# Side-chain swaps in a minibinder against a Variovorax DUF5329 protein

A methionine in a surface loop was the landmark of this site, on a DUF5329 domain-containing protein from Variovorax. The sequence used may represent a single domain of it.

Target: MASFRFLRAALLTLLLGASAVLAQATPSDAEDKLIDTLIQRVSKMSAMVFLRNGNEYNAADAAKHMQAKYDYFKKELATAEDFIERCASRSEMTGQAYKVKLNNGAVRDANEFLNSELRALRQQGKKSSG

Starting minibinder, 92 residues: MSEEARRAQRELLEALRHFAEGGARNAPREDYRDFLRYLREKIEEMGGLPPEAAEIARELARAIREAIRRGEKISPETRELARQLYRLVSEI

A model of the two together, with the target as the first chain:
């Protein structure tokens, strides 16, 4: 009686653990839409310069690169925050952080900038739903 | 001797180390093209490389371009070329 119940509990725990790993394979429709919206916002930031491995890229090219990275890594992502971390924060090749140069000449980490934009988008969604 | 060339050398070494340690990691083709551009720029900022290092750099670039063309992962042999280049550049 007791050993049979322990065996069933252990089996269910293993199945739940495996399911949790597989459930993180692709963003939900809501998160996918947020990622698409974030990329579209970047594409419209024509006054900003994006810095990747010491080279300057305009907003349209930066957005295309972010989209290519998203398409490539999508199966490994669950959230828009995962997208920023995996696809828009640093070079896979050199390890160097991506940067953005603002209109005033200030240079910021792309990670910090994009997370700020995402927070604004999430806040807009809350107000719209209310 | 120039501070700019020494900075370029340090940046090149860090990029080569990071690439050599990439293992099974992969990336879209544009990222590999960016890497090749970065390597070229750092080598130019150093004023070029001695002949032996320059040959390994050409072999590394060729291997990366071939992987891009074939849609293949970066091979362990290509990672080893980056380690060889790292060692040669570190001696400059």

All structures and binding effects here were computed, and only experiments could confirm them.

That methionine, target M93, lay in the loop running from S91 to Q96. Around it, target helices presented H65, K69, Y72 and R86, and strands presented R52, N55 and Y57. The binder met this surface with its first two helices and their connecting loop. Every swap below was made in the binder.

## 1. H18Y and D31T

Predicted affinity fell sharply with H18Y and D31T, and the starting design was kept. In helix 1, H18 had hydrogen-bonded to the backbone of target E92 and rested against M93, T94 and G95. In helix 2, D31 had a hydrogen bond to target H65 and a salt bridge to K69. The mutant could not be placed reliably, and neither swap could be singled out as the cause.

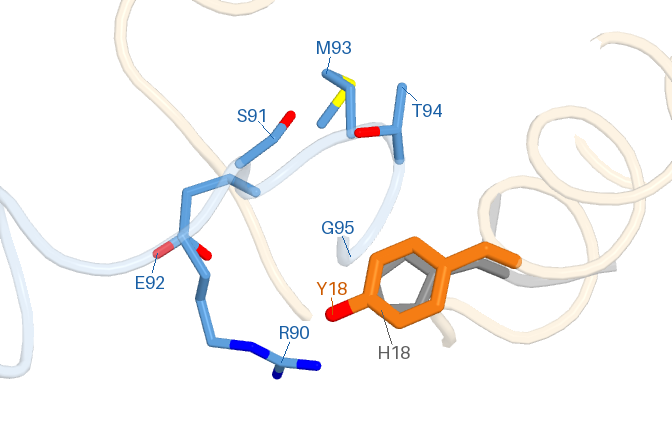
H18Y near target E92, M93, T94 and G95, with the old side chain gray, the new one orange and target residues blue. In every panel, a dashed line is a polar contact in that particular model; only those that persist from model to model count as bonds in the text.

## 2. D31N

D31N alone greatly underperformed the starting design in silico, gave no dependable binding mode and was dropped. Asparagine is about the size of aspartate but neutral, so it cannot form the salt bridge to target K69. The negative charge therefore seemed important.

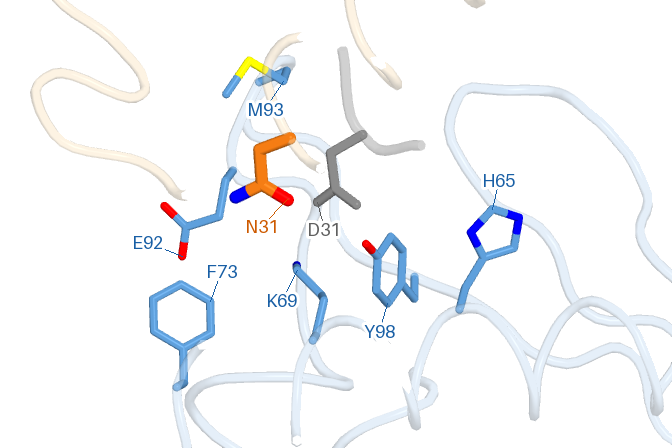
D31N with target H65, K69 and M93.

## 3. H18D

With H18D, predicted affinity was far lower, and histidine stayed. The modelled complex was too uncertain to interpret. Aspartate has no ring to lay against the target loop, and it normally cannot donate a hydrogen bond to a backbone carbonyl, as histidine may have done at target E92.

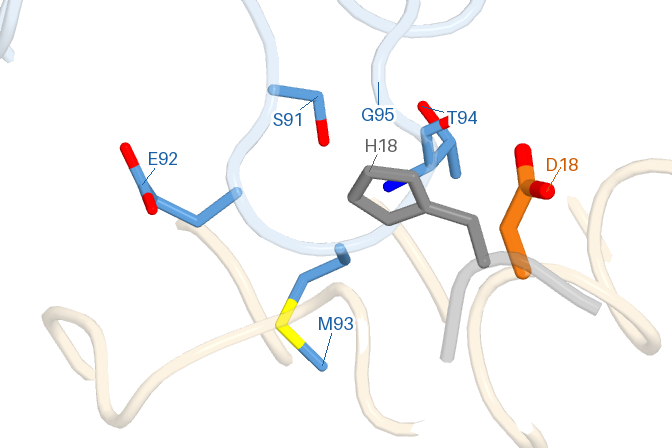
H18D beside the target loop from S91 to G95.

## 4. N26Y and D31N

The N26Y, D31N mutant underperformed in silico and was set aside. Loop residue N26 had hydrogen-bonded to target Y72, whereas the larger Y26 spread across target A68, K69, Y72, F73 and E92. N31 touched only target M93, having lost both polar partners. Binder A24 and R25 gained contacts while A27 and P28 lost theirs. The decline was milder than with D31N alone, suggesting that the tyrosine partly compensated.

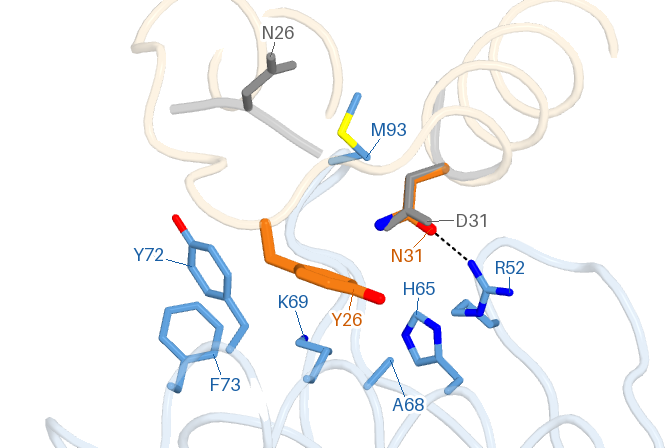
N26Y and D31N near target H65, K69, Y72 and F73, with the old binder laid onto the new pose.

## 5. H18S and D34H

Combining H18S with D34H caused a large decrease in predicted affinity, so neither was retained. Serine removed the ring that had faced the target loop. Histidine removed the helix 2 carboxylate that had paired with target R52 and hydrogen-bonded to Y57. No trustworthy pose emerged, and either loss could have been responsible.

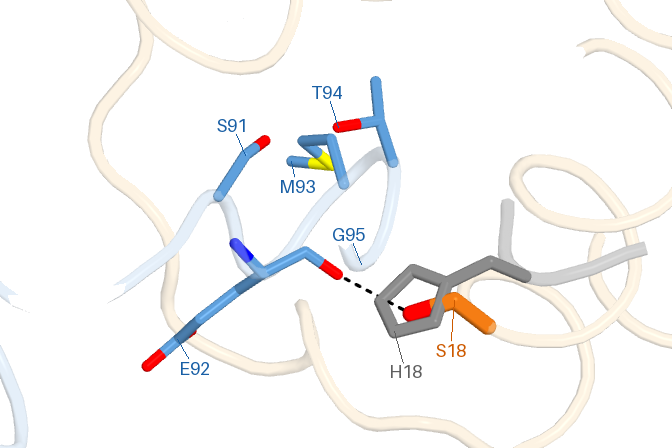
H18S next to target E92, M93, T94 and G95.

## 6. Y38S

Y38S left predicted affinity essentially unchanged, and the starting design remained in place. In helix 2, Y38 had leaned on target N53, T94 and Q96 and hydrogen-bonded to Q96. Serine only grazed target N53 and N55, and binder E30 also lost its salt bridge to target R52. These interactions apparently contributed little overall.

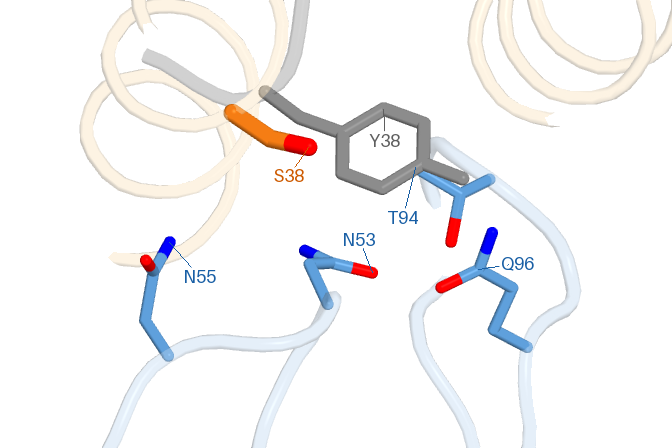
Y38S among target N53, N55, T94 and Q96.

## 7. A27E

Predicted affinity increased with A27E, which became the best design so far. In the binder loop, alanine had touched only target E92. Glutamate kept that contact, added one with M93 and formed salt bridges to target K69 and R86. Its long side chain probably brought a negative charge within reach of two positive groups that alanine could not engage.

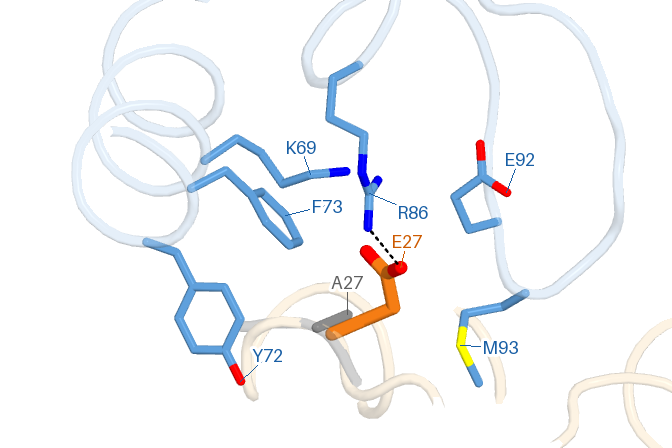
A27E with target K69, R86, E92 and M93.

## 8. R37Y

R37Y made predicted affinity much lower than that of the A27E design and was rejected. In the starting complex, this helix 2 arginine had hydrogen-bonded to target Y57. A rigid, neutral ring may be a poor substitute for its flexible, charged side chain, but the mutant's placement was too doubtful to tell.

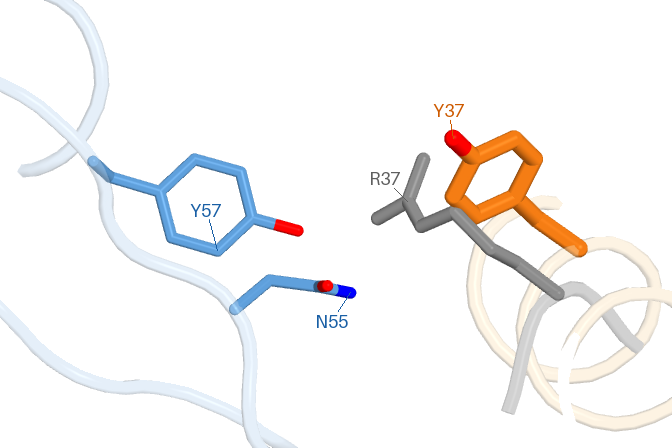
R37Y facing target N55 and Y57.

## 9. Y32K and Y38F

Together, Y32K and Y38F outperformed the best design so far in silico, and both were carried forward with A27E. In helix 2, K32 lay against target M93 as tyrosine had, presumably using its hydrocarbon stem. F38 kept the contacts with target N53, T94 and Q96 but gave up the hydrogen bond to Q96. As with Y38S, that bond seemed dispensable. The contacts did not explain the gain, and neither swap was tested alone.

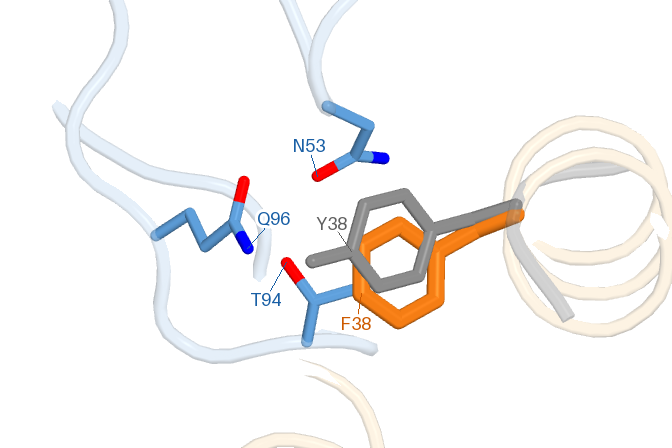
Y38F against target N53, T94 and Q96.

## 10. I64V

For I64V, predicted affinity was higher, and the swap joined A27E, Y32K and Y38F in the best design so far. Neither isoleucine nor valine at this helix 3 position made steady contact with the target. Elsewhere, binder F35 stopped touching target T94. Removing one carbon may have adjusted the binder's internal packing, but the interface offered no clear explanation.

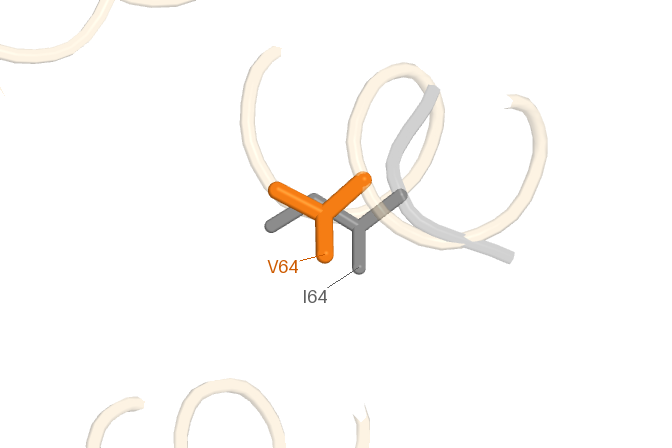
I64V, with no target residue close enough to be drawn.

## 11. E27D

The E27D mutant underperformed by a wide margin in silico, so glutamate stayed. In the best design so far, E27 formed a salt bridge with target R86 and touched E92 and M93. Aspartate retained only the M93 contact. It has the same charge but is one methylene shorter, which suggested that reach mattered here.

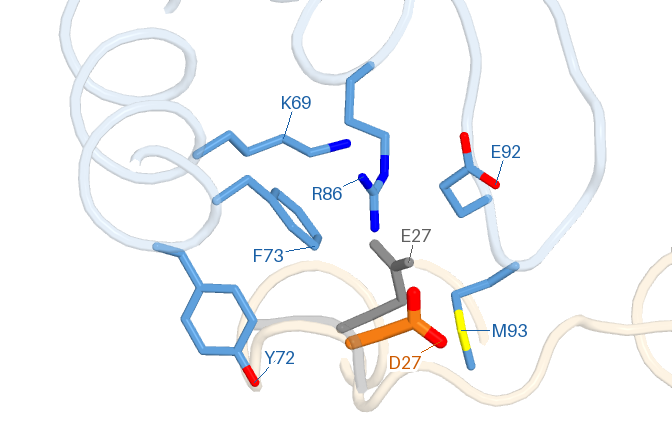
E27D near target K69, R86, E92 and M93.

## 12. H18E and R25V

A steep drop in predicted affinity followed H18E and R25V, and both were discarded. H18 had still held the backbone of target E92 and touched T94 and G95. Loop residue R25 had formed a salt bridge with target E76, though close to the like charge of target R86. Valine cannot make that bridge, and glutamate would put an acid near target E92. With no credible pose, their effects could not be separated.

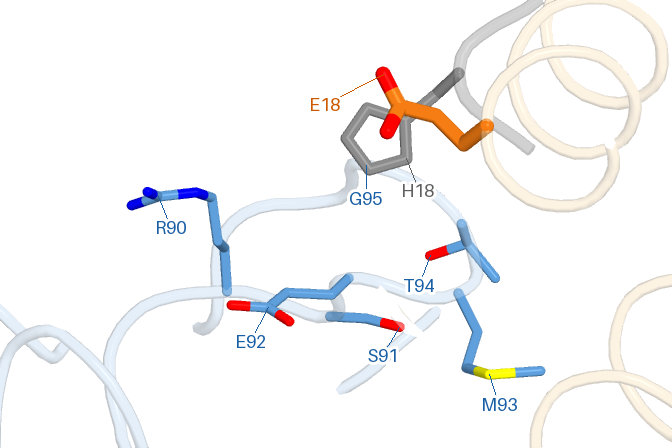
H18E alongside target E92, M93, T94 and G95.

## 13. R25N

R25N performed about as well in silico as the best design so far, which was kept. Asparagine had no lasting contact with the target. Losing the attraction to target E76 may have been offset by relieving the repulsion from R86. This tolerance made H18E the likelier culprit in the previous mutant.

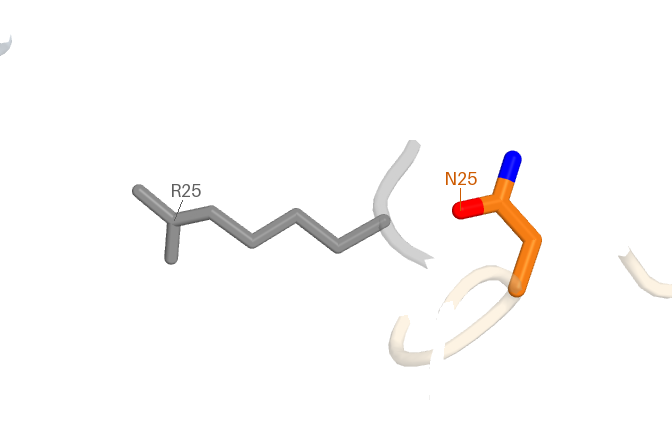
R25N, with the old binder laid onto the new pose and no target residue near enough to draw.

## 14. R37E

Predicted affinity decreased with R37E, and the swap was not kept. Arginine by this stage rested on target N55, while glutamate only brushed N55 and Y57. Binder E30 lost its salt bridge to target R52, and D31 lost its hydrogen bond to H65. New contacts formed from binder P28 and D31 to target E92, and from E30 to target A68. The effect thus seemed to spread along helix 2.

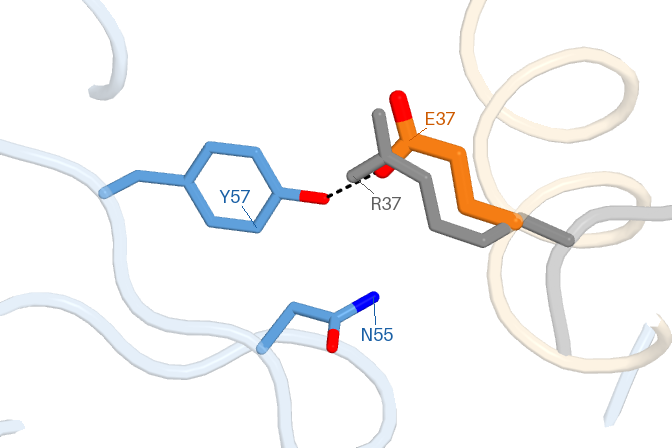
R37E beside target N55 and Y57.

## 15. D31P and K32E

D31P with K32E gave a far lower predicted affinity and was abandoned. The binder adopted a different pose, in which neither new residue steadily touched the target. D31's bonds to target H65 and K69 were gone, as was K32's contact with M93. Proline removed the charge and could have distorted helix 2, but the charge reversal next door might also have contributed.

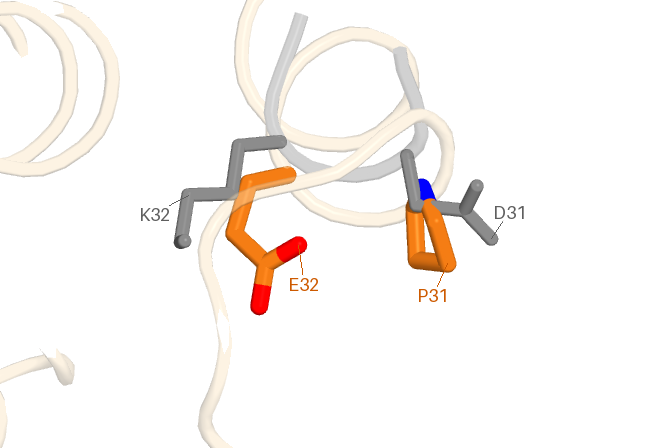
D31P and K32E, with the old binder laid onto the new pose and no target residue within drawing distance.

## 16. R37Y

Made on the best design so far, R37Y again underperformed heavily in silico and was rejected. No convincing complex formed. Arginine's modest contact with target N55 hardly explained so large a loss. Both tyrosine and glutamate removed a positive charge between binder D34 and E41, so arginine may have helped stabilize this acidic face of the helix.

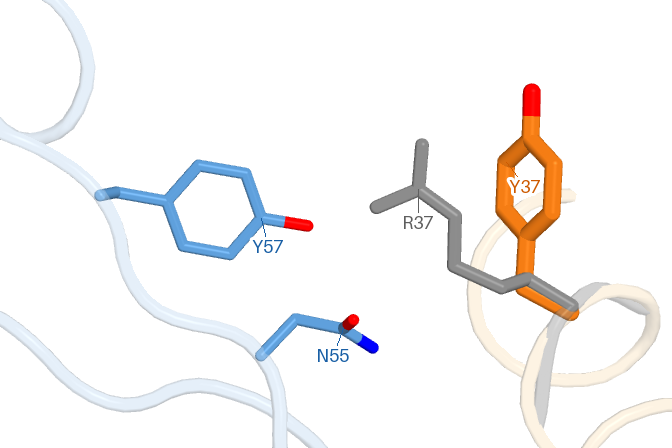
R37Y near target N55 and Y57, with the mutant laid onto the earlier design's pose.

## 17. H18E

On its own, H18E greatly decreased predicted affinity and was not adopted. The binding mode was again unresolved, so this swap was enough to account for the result in mutant 12. Tyrosine, aspartate, serine and glutamate had all appeared in poorly ranked mutants, though only the acids were tested singly. Histidine probably combined the size and hydrogen bonding needed at the backbone of target E92.

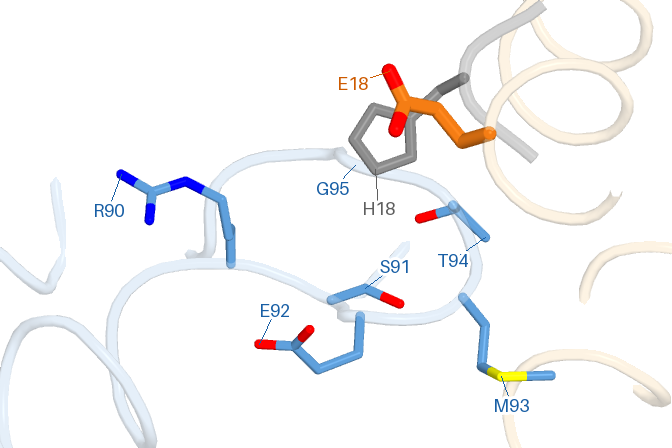
H18E by the target stretch from R90 to G95.

## 18. E27K and K32Q

Predicted affinity was much lower with E27K and K32Q, leaving the best design so far unchanged. K27 touched target E92 and M93 and hydrogen-bonded to the E92 backbone, but the salt bridge to R86 disappeared. Q32 still met target M93. Binder H18, P28 and E30 picked up contacts, while E30, D31 and F38 lost their links to target R52, H65 and Q96, respectively. A positive charge near target R86 was the likelier cause, in keeping with E27D, although the swaps were not separated.

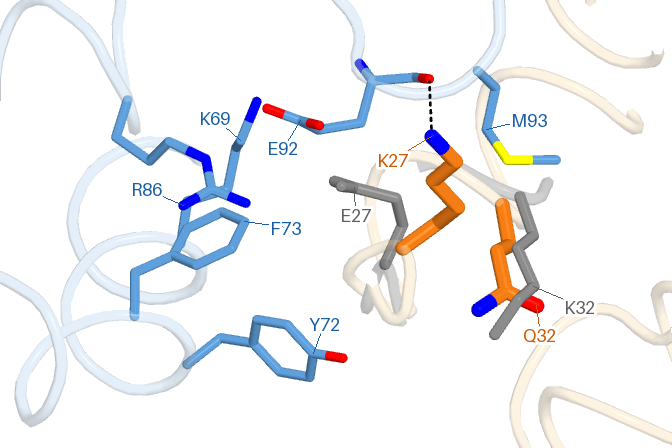
E27K and K32Q with target K69, R86, E92 and M93.

## The best design overall

Mutant 10, carrying A27E, Y32K, Y38F and I64V, was the best overall. Its predicted affinity was far higher than that of the starting design, and its interface was modelled with confidence.

Final sequence: MSEEARRAQRELLEALRHFAEGGARNEPREDKRDFLRFLREKIEEMGGLPPEAAEIARELARAVREAIRRGEKISPETRELARQLYRLVSEI

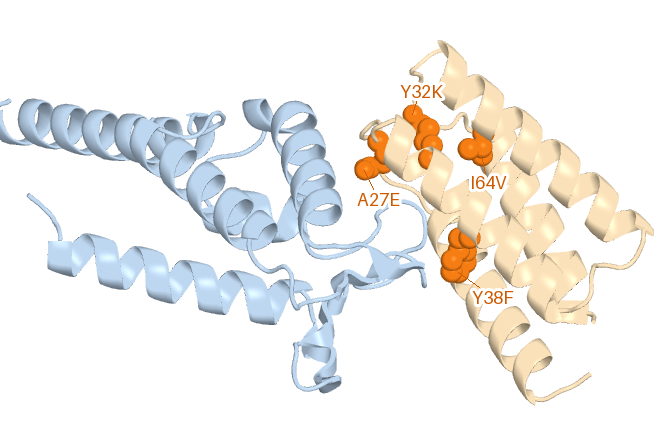
The whole final complex, with the target pale blue, the binder pale orange and side chains that differ from the start as orange spheres.

## What this target wants from a binder

The predictions favored histidine at binder position 18, against the target loop backbone, and acids facing the target's basic residues. These were aspartate at 31 for target H65 and K69, and glutamate at 27, long enough to reach target R86. Binder E30 and D34 paired with target R52, though their importance was not isolated.

Target M93 was surrounded by binder F19, E27, K32, F35 and I74, suggesting a need for nonpolar surface there, including the stems of charged side chains. Arginine was preferred at 37, and valine at 64 helped from outside the interface. Lysine at 32 and phenylalanine at 38 were favored as a pair. Positions 25 and 38 were more forgiving, tolerating asparagine and serine, respectively.

The predictions argued against replacing H18, especially with an acid, against neutralizing D31, against shortening E27 or probably reversing its charge, and against tyrosine or glutamate at 37.